Substitutions in a nanobody against a nicotinamidase-related amidase

A valine on one helix of the target, a nicotinamidase-related amidase, presents a nonpolar side chain in a site otherwise rich in polar groups. The binder is a nanobody (VHH) modelled against this site. All structures and outcomes here come from prediction rather than measurement, and real binding may differ.

Target sequence: MDKTALLIIDMQKDFVLQDAPWCIAGAHVTIPIIKKVLNVFREKKLPVFHIIRHYREDGSDVELPRRERFLAGTKIVVPGTEGAEVVDELAPEDGEYVVVKQRYSAFFMTELVLLLTRLGIETVVITGTQDPNCVRATAYDAISYDYKVTLISDATSSTTDEIHRQNLRDMAGIGVELMTSDQLIEDLS

Starting nanobody sequence: QVQLQESGGGLVQAGGSLRLSCAASGSISDAVVVGWYRQAPGKLRELVAAIRSSGVTVYADSVKGRFTISRDNAKNTVYLQMNSLKAEDTAVYYCNARYQRGDRGISYWGQGTQVTVSS

Backbone model:
């Protein structure tokens, strides 16, 4: 209960907002659901982690499959740009953690394990985008680190509902617990 | 290239009801999500309600239990039934349809319809 942290993955303007260069069509409608969960974590003073992706403007840290698109088009999630910011509705507050990653998993070459370990966290609650990518990679790594993993099924998103459902099914198959936002909030009461 | 046309706005007393309609020029069954946003004077545009291609609905907490989104794919129309209206529901309401074109999500917006709730 008190050993639970919220992860909010990649809810950055470049991935979420209308007309954003790398907009994920299903992401925007999850904002009010994630906000509801976030408000409960804030009210209960449970740890919140905003997991954000940054790329250097020169593309030197972009993974190979994305590098051509990044360099040829609008450069996304460059530190200091508006596009790299978390959407206004979910903006980080003082005392919340911001963990920067350059790859899919929030655990890959980041401080996340250190912070979760120092806080004595046993359960991670996952929200954000996108189910087959950063959400899935993070959930799989969390399972591998022996965290209990709860994924909030109405607070994650993908490019289609079919991709959303299939990835949730696969994650549940390896021990990720699926809850709705309402179920989680009731459990935290 | 989807055109969206809202209708059904107007003036209503608090506690009353309105039904908004959004007619689309293209298929809404192909949209990832279709829904309603609103913008009050001096505020940012916010999501009110949405319905995914699967039929799953999403509501802002401020309207849950009072508003109901539905759609008629044969008519390419999405509806918002607004009951128990409050003064804070006063806003311009916009229909939105979001599509995935390859690796990019693309939105189309209507021009908006005014809803005014008087006390």
């Amino acid at each position: 209960m008190d050993k639970t942290a919220l992860l909010i993955i990649d809810m950055q303007k470049d991935f979420v907002l209308q007309d954003a260069p790398w907009c994920i069509a299903g992401a925007h409608v999850t904002i009010p659901i994630i906000k509801k969960v976030l408000n409960v974590f804030r009210e209960k003073k449970l740890p919140v982690f905003h997991i954000i992706r940054h790329y250097r403007e020169d593309g030197s840290d972009v993974e190979l499959p994305r590098r051509e698109r990044f360099l040829a088009g609008t450069k996304i999630v460059v530190p200091g740009t508006e596009g790299a910011e978390v959407v206004d509705e979910l903006a980080p507050e003082d005392g919340e953690y911001v963990v920067v990653k350059q790859r899919y998993s929030a655990f890959f070459m980041t401080e996340l394990v250190l912070l979760l370990t120092r806080l004595g966290i046993e359960t991670v609650v996952i929200t954000g985008t996108q189910d087959p990518n950063c959400v899935r990679a993070t959930a799989y790594d969390a399972i591998s680190y022996d965290y209990k993993v709860t994924l909030i099924s109405d607070a994650t998103s993908s490019t289609t509902d079919e991709i959303h459902r299939q990835n949730l099914r696969d994650m549940a198959g390896i021990g990720v617990e699926l809850m709705t936002s309402d179920q989680l909030i009731e459990d935290l009461s | 290239q989807v055109q969206l046309q809202e209708s059904g706005g107007g003036l209503v007393q608090a506690g009353g009801s309105l039904r908004l309609s959004c007619a689309a020029s293209g298929s809404i069954s192909d949209a990832v999500v279709v829904g309603w946003y609103r913008q009050a004077p001096g505020k940012l545009r916010e999501l009110v309600a949405a319905i995914r291609s699967s039929g799953v609905t999403v509501y802002a907490d401020s309207v849950k239990g009072r508003f109901t989104i539905s759609r008629d794919n044969a008519k390419n129309t999405v509806y918002l039934q607004m009951n128990s209206l409050k003064a804070e529901d006063t806003a311009v309401y916009y229909c939105n349809a979001r599509y995935q074109r390859g690796d990019r999500g693309i939105s189309y917006w209507g021009q908006g319809t005014q809803v005014t709730v008087s006390s």

Residues are numbered sequentially along each chain, not by an antibody scheme. The valine is target V29, which binder V33, L47 and A50 initially rest against. CDR2 reaches the helical target residue D161, while CDR3 lies along target loop residues Q18, C23 and A25 and forms a salt bridge with target R69. Each round alters the template, meaning the best design so far, and is compared with it.

Round 1. G105I replaces a CDR3 glycine whose backbone hydrogen-bonds to the backbone of target C23. The substitution is predicted to impair binding severely, and the template stays. The model cannot place the variant reliably, so its contacts are unknown. Glycine may allow a close approach, or a loop shape, that a β-branched side chain prevents.

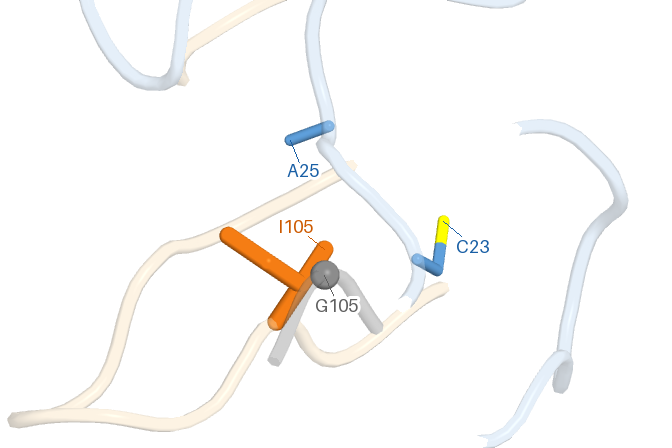
G105I laid onto the template's pose near target C23 and A25, with the old side chain gray, the new one orange and target residues blue. The close-ups each come from a single predicted structure, whose polar contacts are dashed; the discussion ignores those that don't recur across predictions.

Round 2. R52M and V56I in CDR2 accompany R98E in CDR3. R52 forms a salt bridge with target D161, V56 has no consistent contact, and R98 hydrogen-bonds to the backbone of target V16 and A25. The variant is far superior by the score and becomes the template. M52 lies against target V29, I56 reaches D154, and E98 packs against A25 and hydrogen-bonds to H28. Binder S54 loses its hydrogen bonds to D161, while S53 gains one to that residue's backbone. Added nonpolar contact and a carboxylate partner for the histidine may outweigh the lost salt bridge, but no single substitution can be credited.

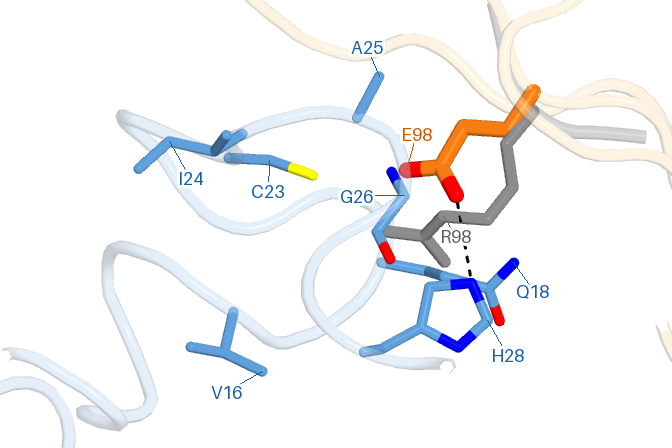
R98E with target V16, Q18, A25, G26 and H28.

Round 3. S53G and V58L in CDR2 are combined with Y99F in CDR3. S53 bonds to the backbone of target D161, V58 rests on P32 and I33, and Y99 only grazes A25. The set is predicted to be harmful and is dropped. G53 loses the hydrogen bond, L58 shifts from I33 toward V29, and F99 remains peripheral. Binder A50 leaves V29 and Y37 loses its bond to H28, so the longer leucine may crowd its neighbours, although the effects cannot be separated.

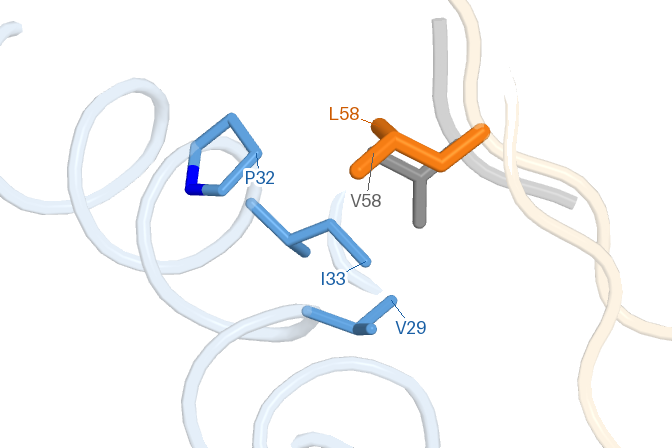
V58L with target V29, P32 and I33.

Round 4. V33I enlarges a CDR1 residue that sits against target V29. The result is inferior by the score, leaving the template unchanged. I33 touches H28 as well as V29, but binder Y37 loses a hydrogen bond to target Q18. The extra carbon plausibly disturbs a spot that valine already fills.

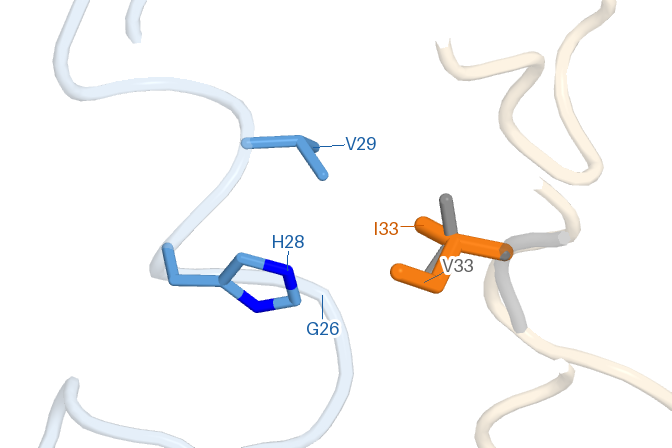
V33I with target G26, H28 and V29.

Round 5. A50F in CDR2 joins N96K and Q100L in CDR3. A50 contacts target V29, N96 hydrogen-bonds to Q18, and Q100 bonds to the backbone of A25 while lying against A25 and T159. Predicted binding is greatly impaired, and none of the substitutions is kept. No dependable binding arrangement emerges. A phenyl ring may not fit in alanine's place, and leucine cannot make glutamine's side-chain hydrogen bond, but the cause is unresolved.

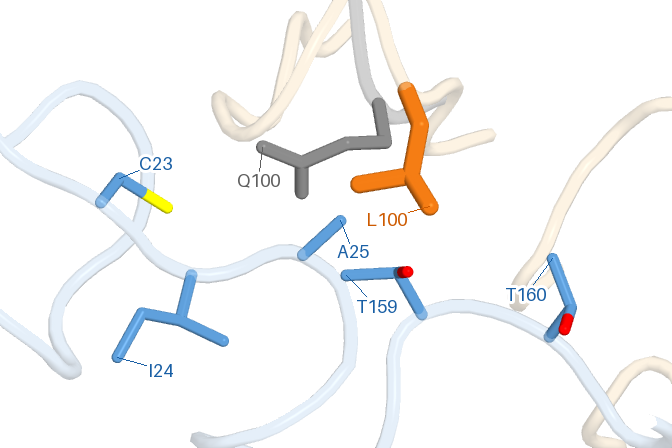
Q100L laid onto the template's pose near target A25 and T159.

Round 6. E98D shortens the CDR3 acid that contacts target A25 and bonds to H28. The substitution is predicted to be harmless but offers no gain, so E98 stays. D98 bonds to target Q18 instead, and binder S107 loses its own bond to that residue. The exchange of polar partners appears roughly even, suggesting that the bond from position 98 to H28 is not essential.

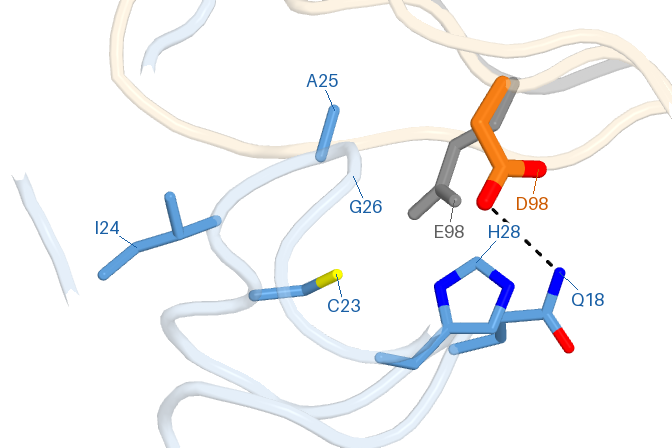
E98D with target Q18, A25 and H28.

Round 7. M52N and S54R in CDR2 come with G105E in CDR3. M52 covers target V29, S54 is only marginally in contact with D161, and G105 pairs with the C23 backbone. By the score the variant is far inferior, and it is discarded. N52 largely withdraws from V29, and E105 presses against C23 and A25 without the backbone bond. R54 contacts D161 and hydrogen-bonds to H164 and the backbone of S153 and T156. Any of these changes could be responsible, though the result fits a need for glycine at 105, as in round 1.

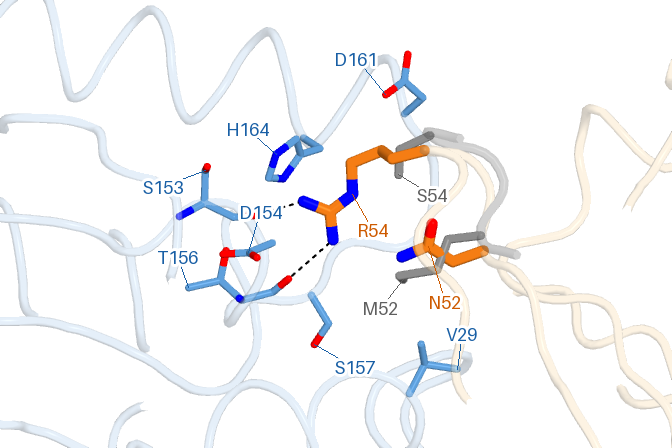
S54R and M52N with target V29, S153, T156, D161 and H164.

Round 8. M52Y exchanges the CDR2 methionine on target V29 for an aromatic residue. This is predicted to impair binding, and M52 is retained. Y52 still contacts V29 and adds packing and a hydrogen bond at the G26 backbone, but binder I56 loses target D154. The rigid ring may shift CDR2 where flexible methionine can adapt.

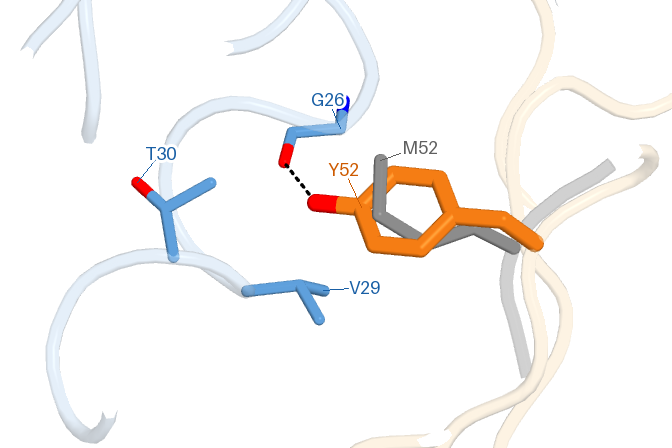
M52Y with target G26, V29 and T30.

Round 9. Y99T alters a CDR3 residue that scarcely reaches target A25. The variant is inferior by the score and is not adopted. T99 is just as remote, and binder E98 moves from A25 toward Q18. Direct contacts do not explain the loss; the tyrosine may help shape the loop.

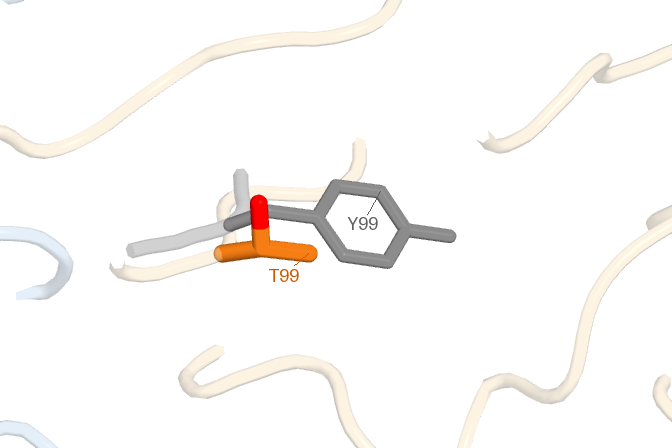
Y99T, with no target residue near enough to be drawn.

Round 10. V32Y in CDR1 is combined with N96L and R104M in CDR3. V32 rests on target A25 and T159, N96 bonds to Q18, and R104 bonds to the backbone of D19 and A20. The combination is predicted to be very harmful, so the template stands. Its placement on the target is too uncertain to interpret. Added bulk at 32 and the loss of polar groups at 96 and 104 are all possible causes.

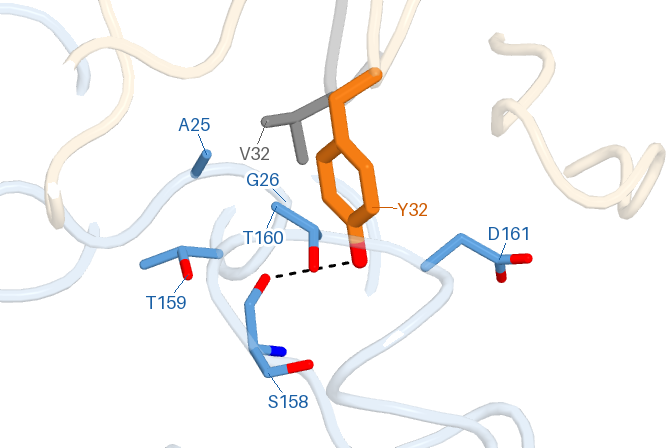
V32Y with target A25, G26 and T159.

Round 11. S107F replaces a CDR3 serine that hydrogen-bonds to target Q18. The substitution is predicted to impair binding greatly and is rejected. F107 lies against Q18 without bonding to it, and binder E98 leaves A25 for Q18. A large nonpolar ring probably suits this amide less well than a small hydroxyl does.

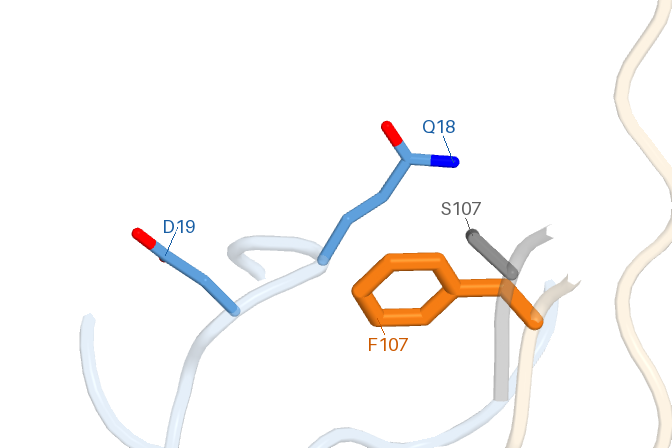
S107F with target Q18 and D19.

Round 12. S54L changes the CDR2 serine that only brushes target D161. It is predicted to improve binding, and the variant becomes the template. L54 packs against D161, H164 and R165, and its backbone hydrogen-bonds to D161. Binder S53 switches from D161 to H164, while Y37 loses its bond to Q18. Although these helical target residues are polar, their carbon chains and the histidine ring likely offer a surface that leucine can cover.

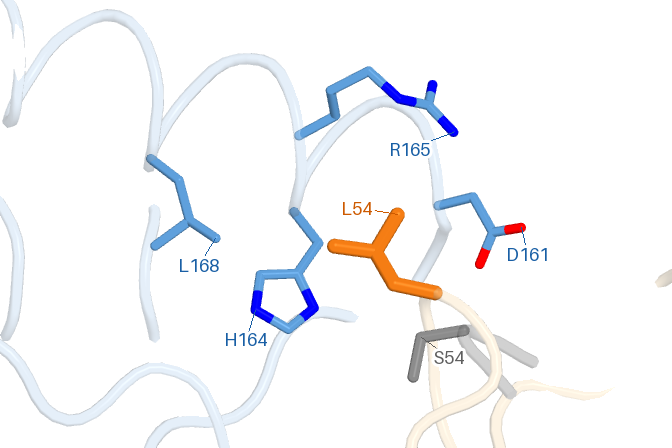
S54L with target D161, H164, R165 and L168.

Round 13. L54T and I56T in CDR2 accompany R104Y in CDR3. L54 spans target D161, H164 and R165, I56 contacts D154, and R104 now only skirts D19, A20, P21, C23 and R69. The variant is far inferior by the score, and the template is kept. T54 retains only H164, T56 makes little contact, Y104 stays peripheral, and binder S53 loses H164. Reduced CDR2 packing is a plausible cause, though a contribution from R104Y cannot be excluded.

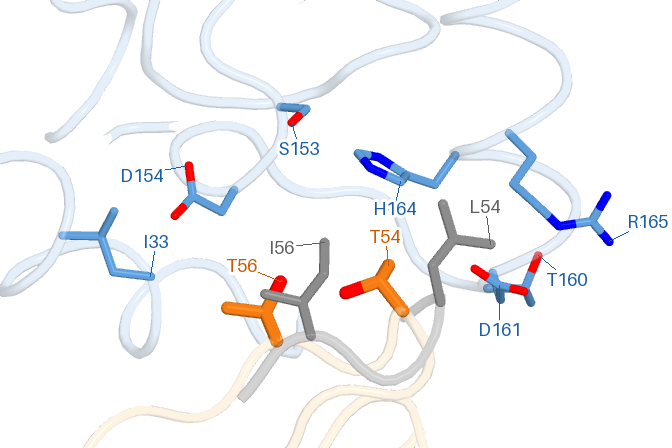
L54T and I56T with target I33, D154, D161, H164 and R165.

Round 14. L54R places a positive charge at the CDR2 position lying on target D161, H164 and R165. The predicted effect is strongly harmful, so L54 stays. R54 contacts D161 and H164 and bonds to H164 and the T156 backbone, but forms no salt bridge. The R165 contact and the backbone bond to D161 disappear, as does binder Y37's bond to H28. Partly burying an unpaired charge may cost more than the new bonds return, which could also apply in round 7.

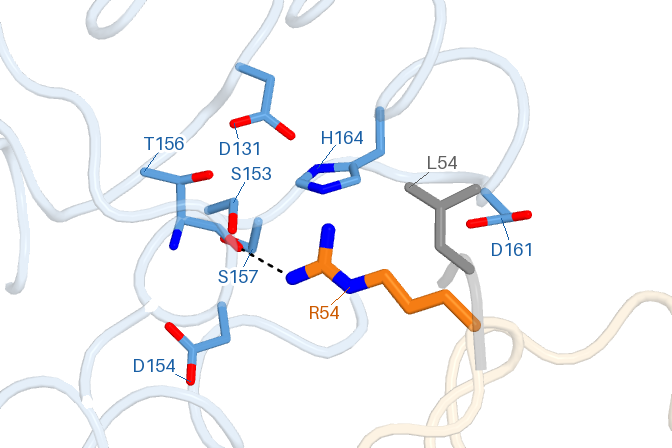
L54R with target T156, D161 and H164.

Round 15. S53V and V58L in CDR2 join S107A in CDR3. S53 hydrogen-bonds to target H164, V58 contacts I33, and S107 bonds to Q18. Together they are predicted to impair binding and are not carried forward. V53 packs against T160 and H164, and A107 against Q18, both without hydrogen bonds. L58 spreads onto V29 and P32, and binder A50 leaves V29, as in round 3. Lost hydroxyls or crowding could each account for the result.

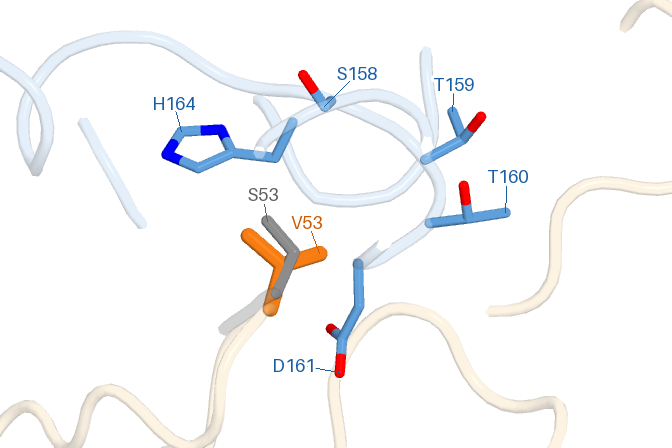
S53V with target T159, T160, D161 and H164.

Round 16. G55R adds a long charged side chain to a CDR2 glycine at the fringe of target D161. The score rates the variant far inferior, and the template stays. R55 lies against H164 and binder S53 gains a bond to D161, but binder V33, A50 and M52 lose contact with target G26, V29 and T30, respectively. Glycine probably permits a turn that keeps CDR2 seated.

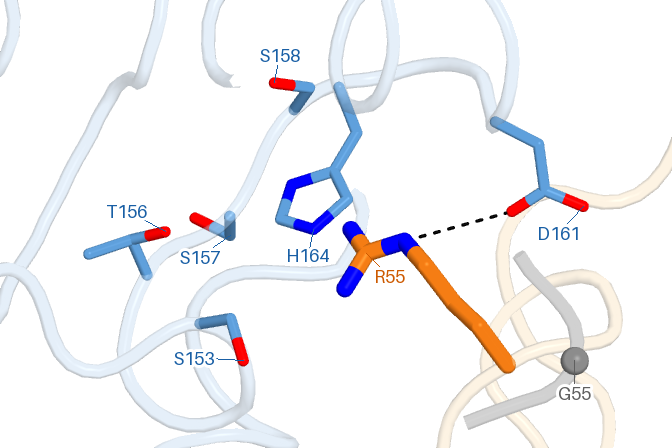
G55R with target T156, D161 and H164.

The best design is the round 12 variant, which carries R52M, S54L, V56I and R98E. It is far superior to the start by the score, and its interface is predicted with confidence.

Final nanobody sequence: QVQLQESGGGLVQAGGSLRLSCAASGSISDAVVVGWYRQAPGKLRELVAAIMSLGITVYADSVKGRFTISRDNAKNTVYLQMNSLKAEDTAVYYCNAEYQRGDRGISYWGQGTQVTVSS

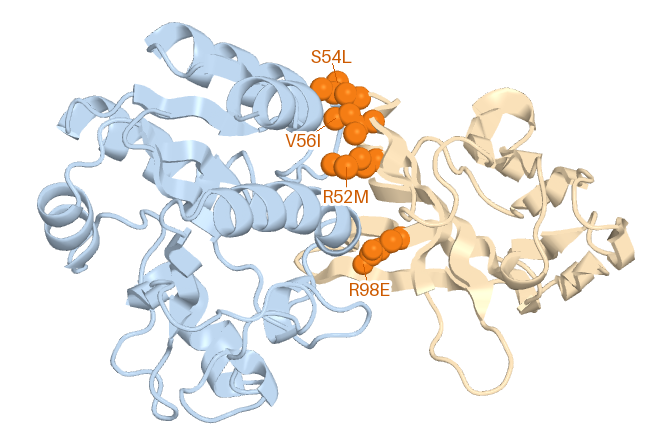
The final complex, with the target pale blue, the binder pale orange and side chains that differ from the start as orange spheres.

The predictions favor closely fitted nonpolar side chains around the target helix bearing V29 and I33: binder V33, L47, A50, M52 and V58. On the target's D161, H164 and R165 they favor leucine at binder position 54, flanked by S53 bonding to H164 and I56 lying on D154. The preferences at 50, 53, 56 and 58 rest only on combined substitutions, and L47 is untested.

Around target Q18 and H28, the modelled interface relies on polar groups: binder Y37, N96, S107 and an acid at 98, where glutamate and aspartate perform alike. Binder V32 and Q100 cover target A25 and T159, and D103 pairs with R69.

The predictions also favor keeping binder G55, G105 and Y99, despite their limited contact. They disfavor extra bulk at 33, aromatic rings at 52 and 107, and arginine at 54 or 55, even with an acidic target residue nearby. A new contact often comes at the expense of existing ones, so each substitution is best judged across the whole interface.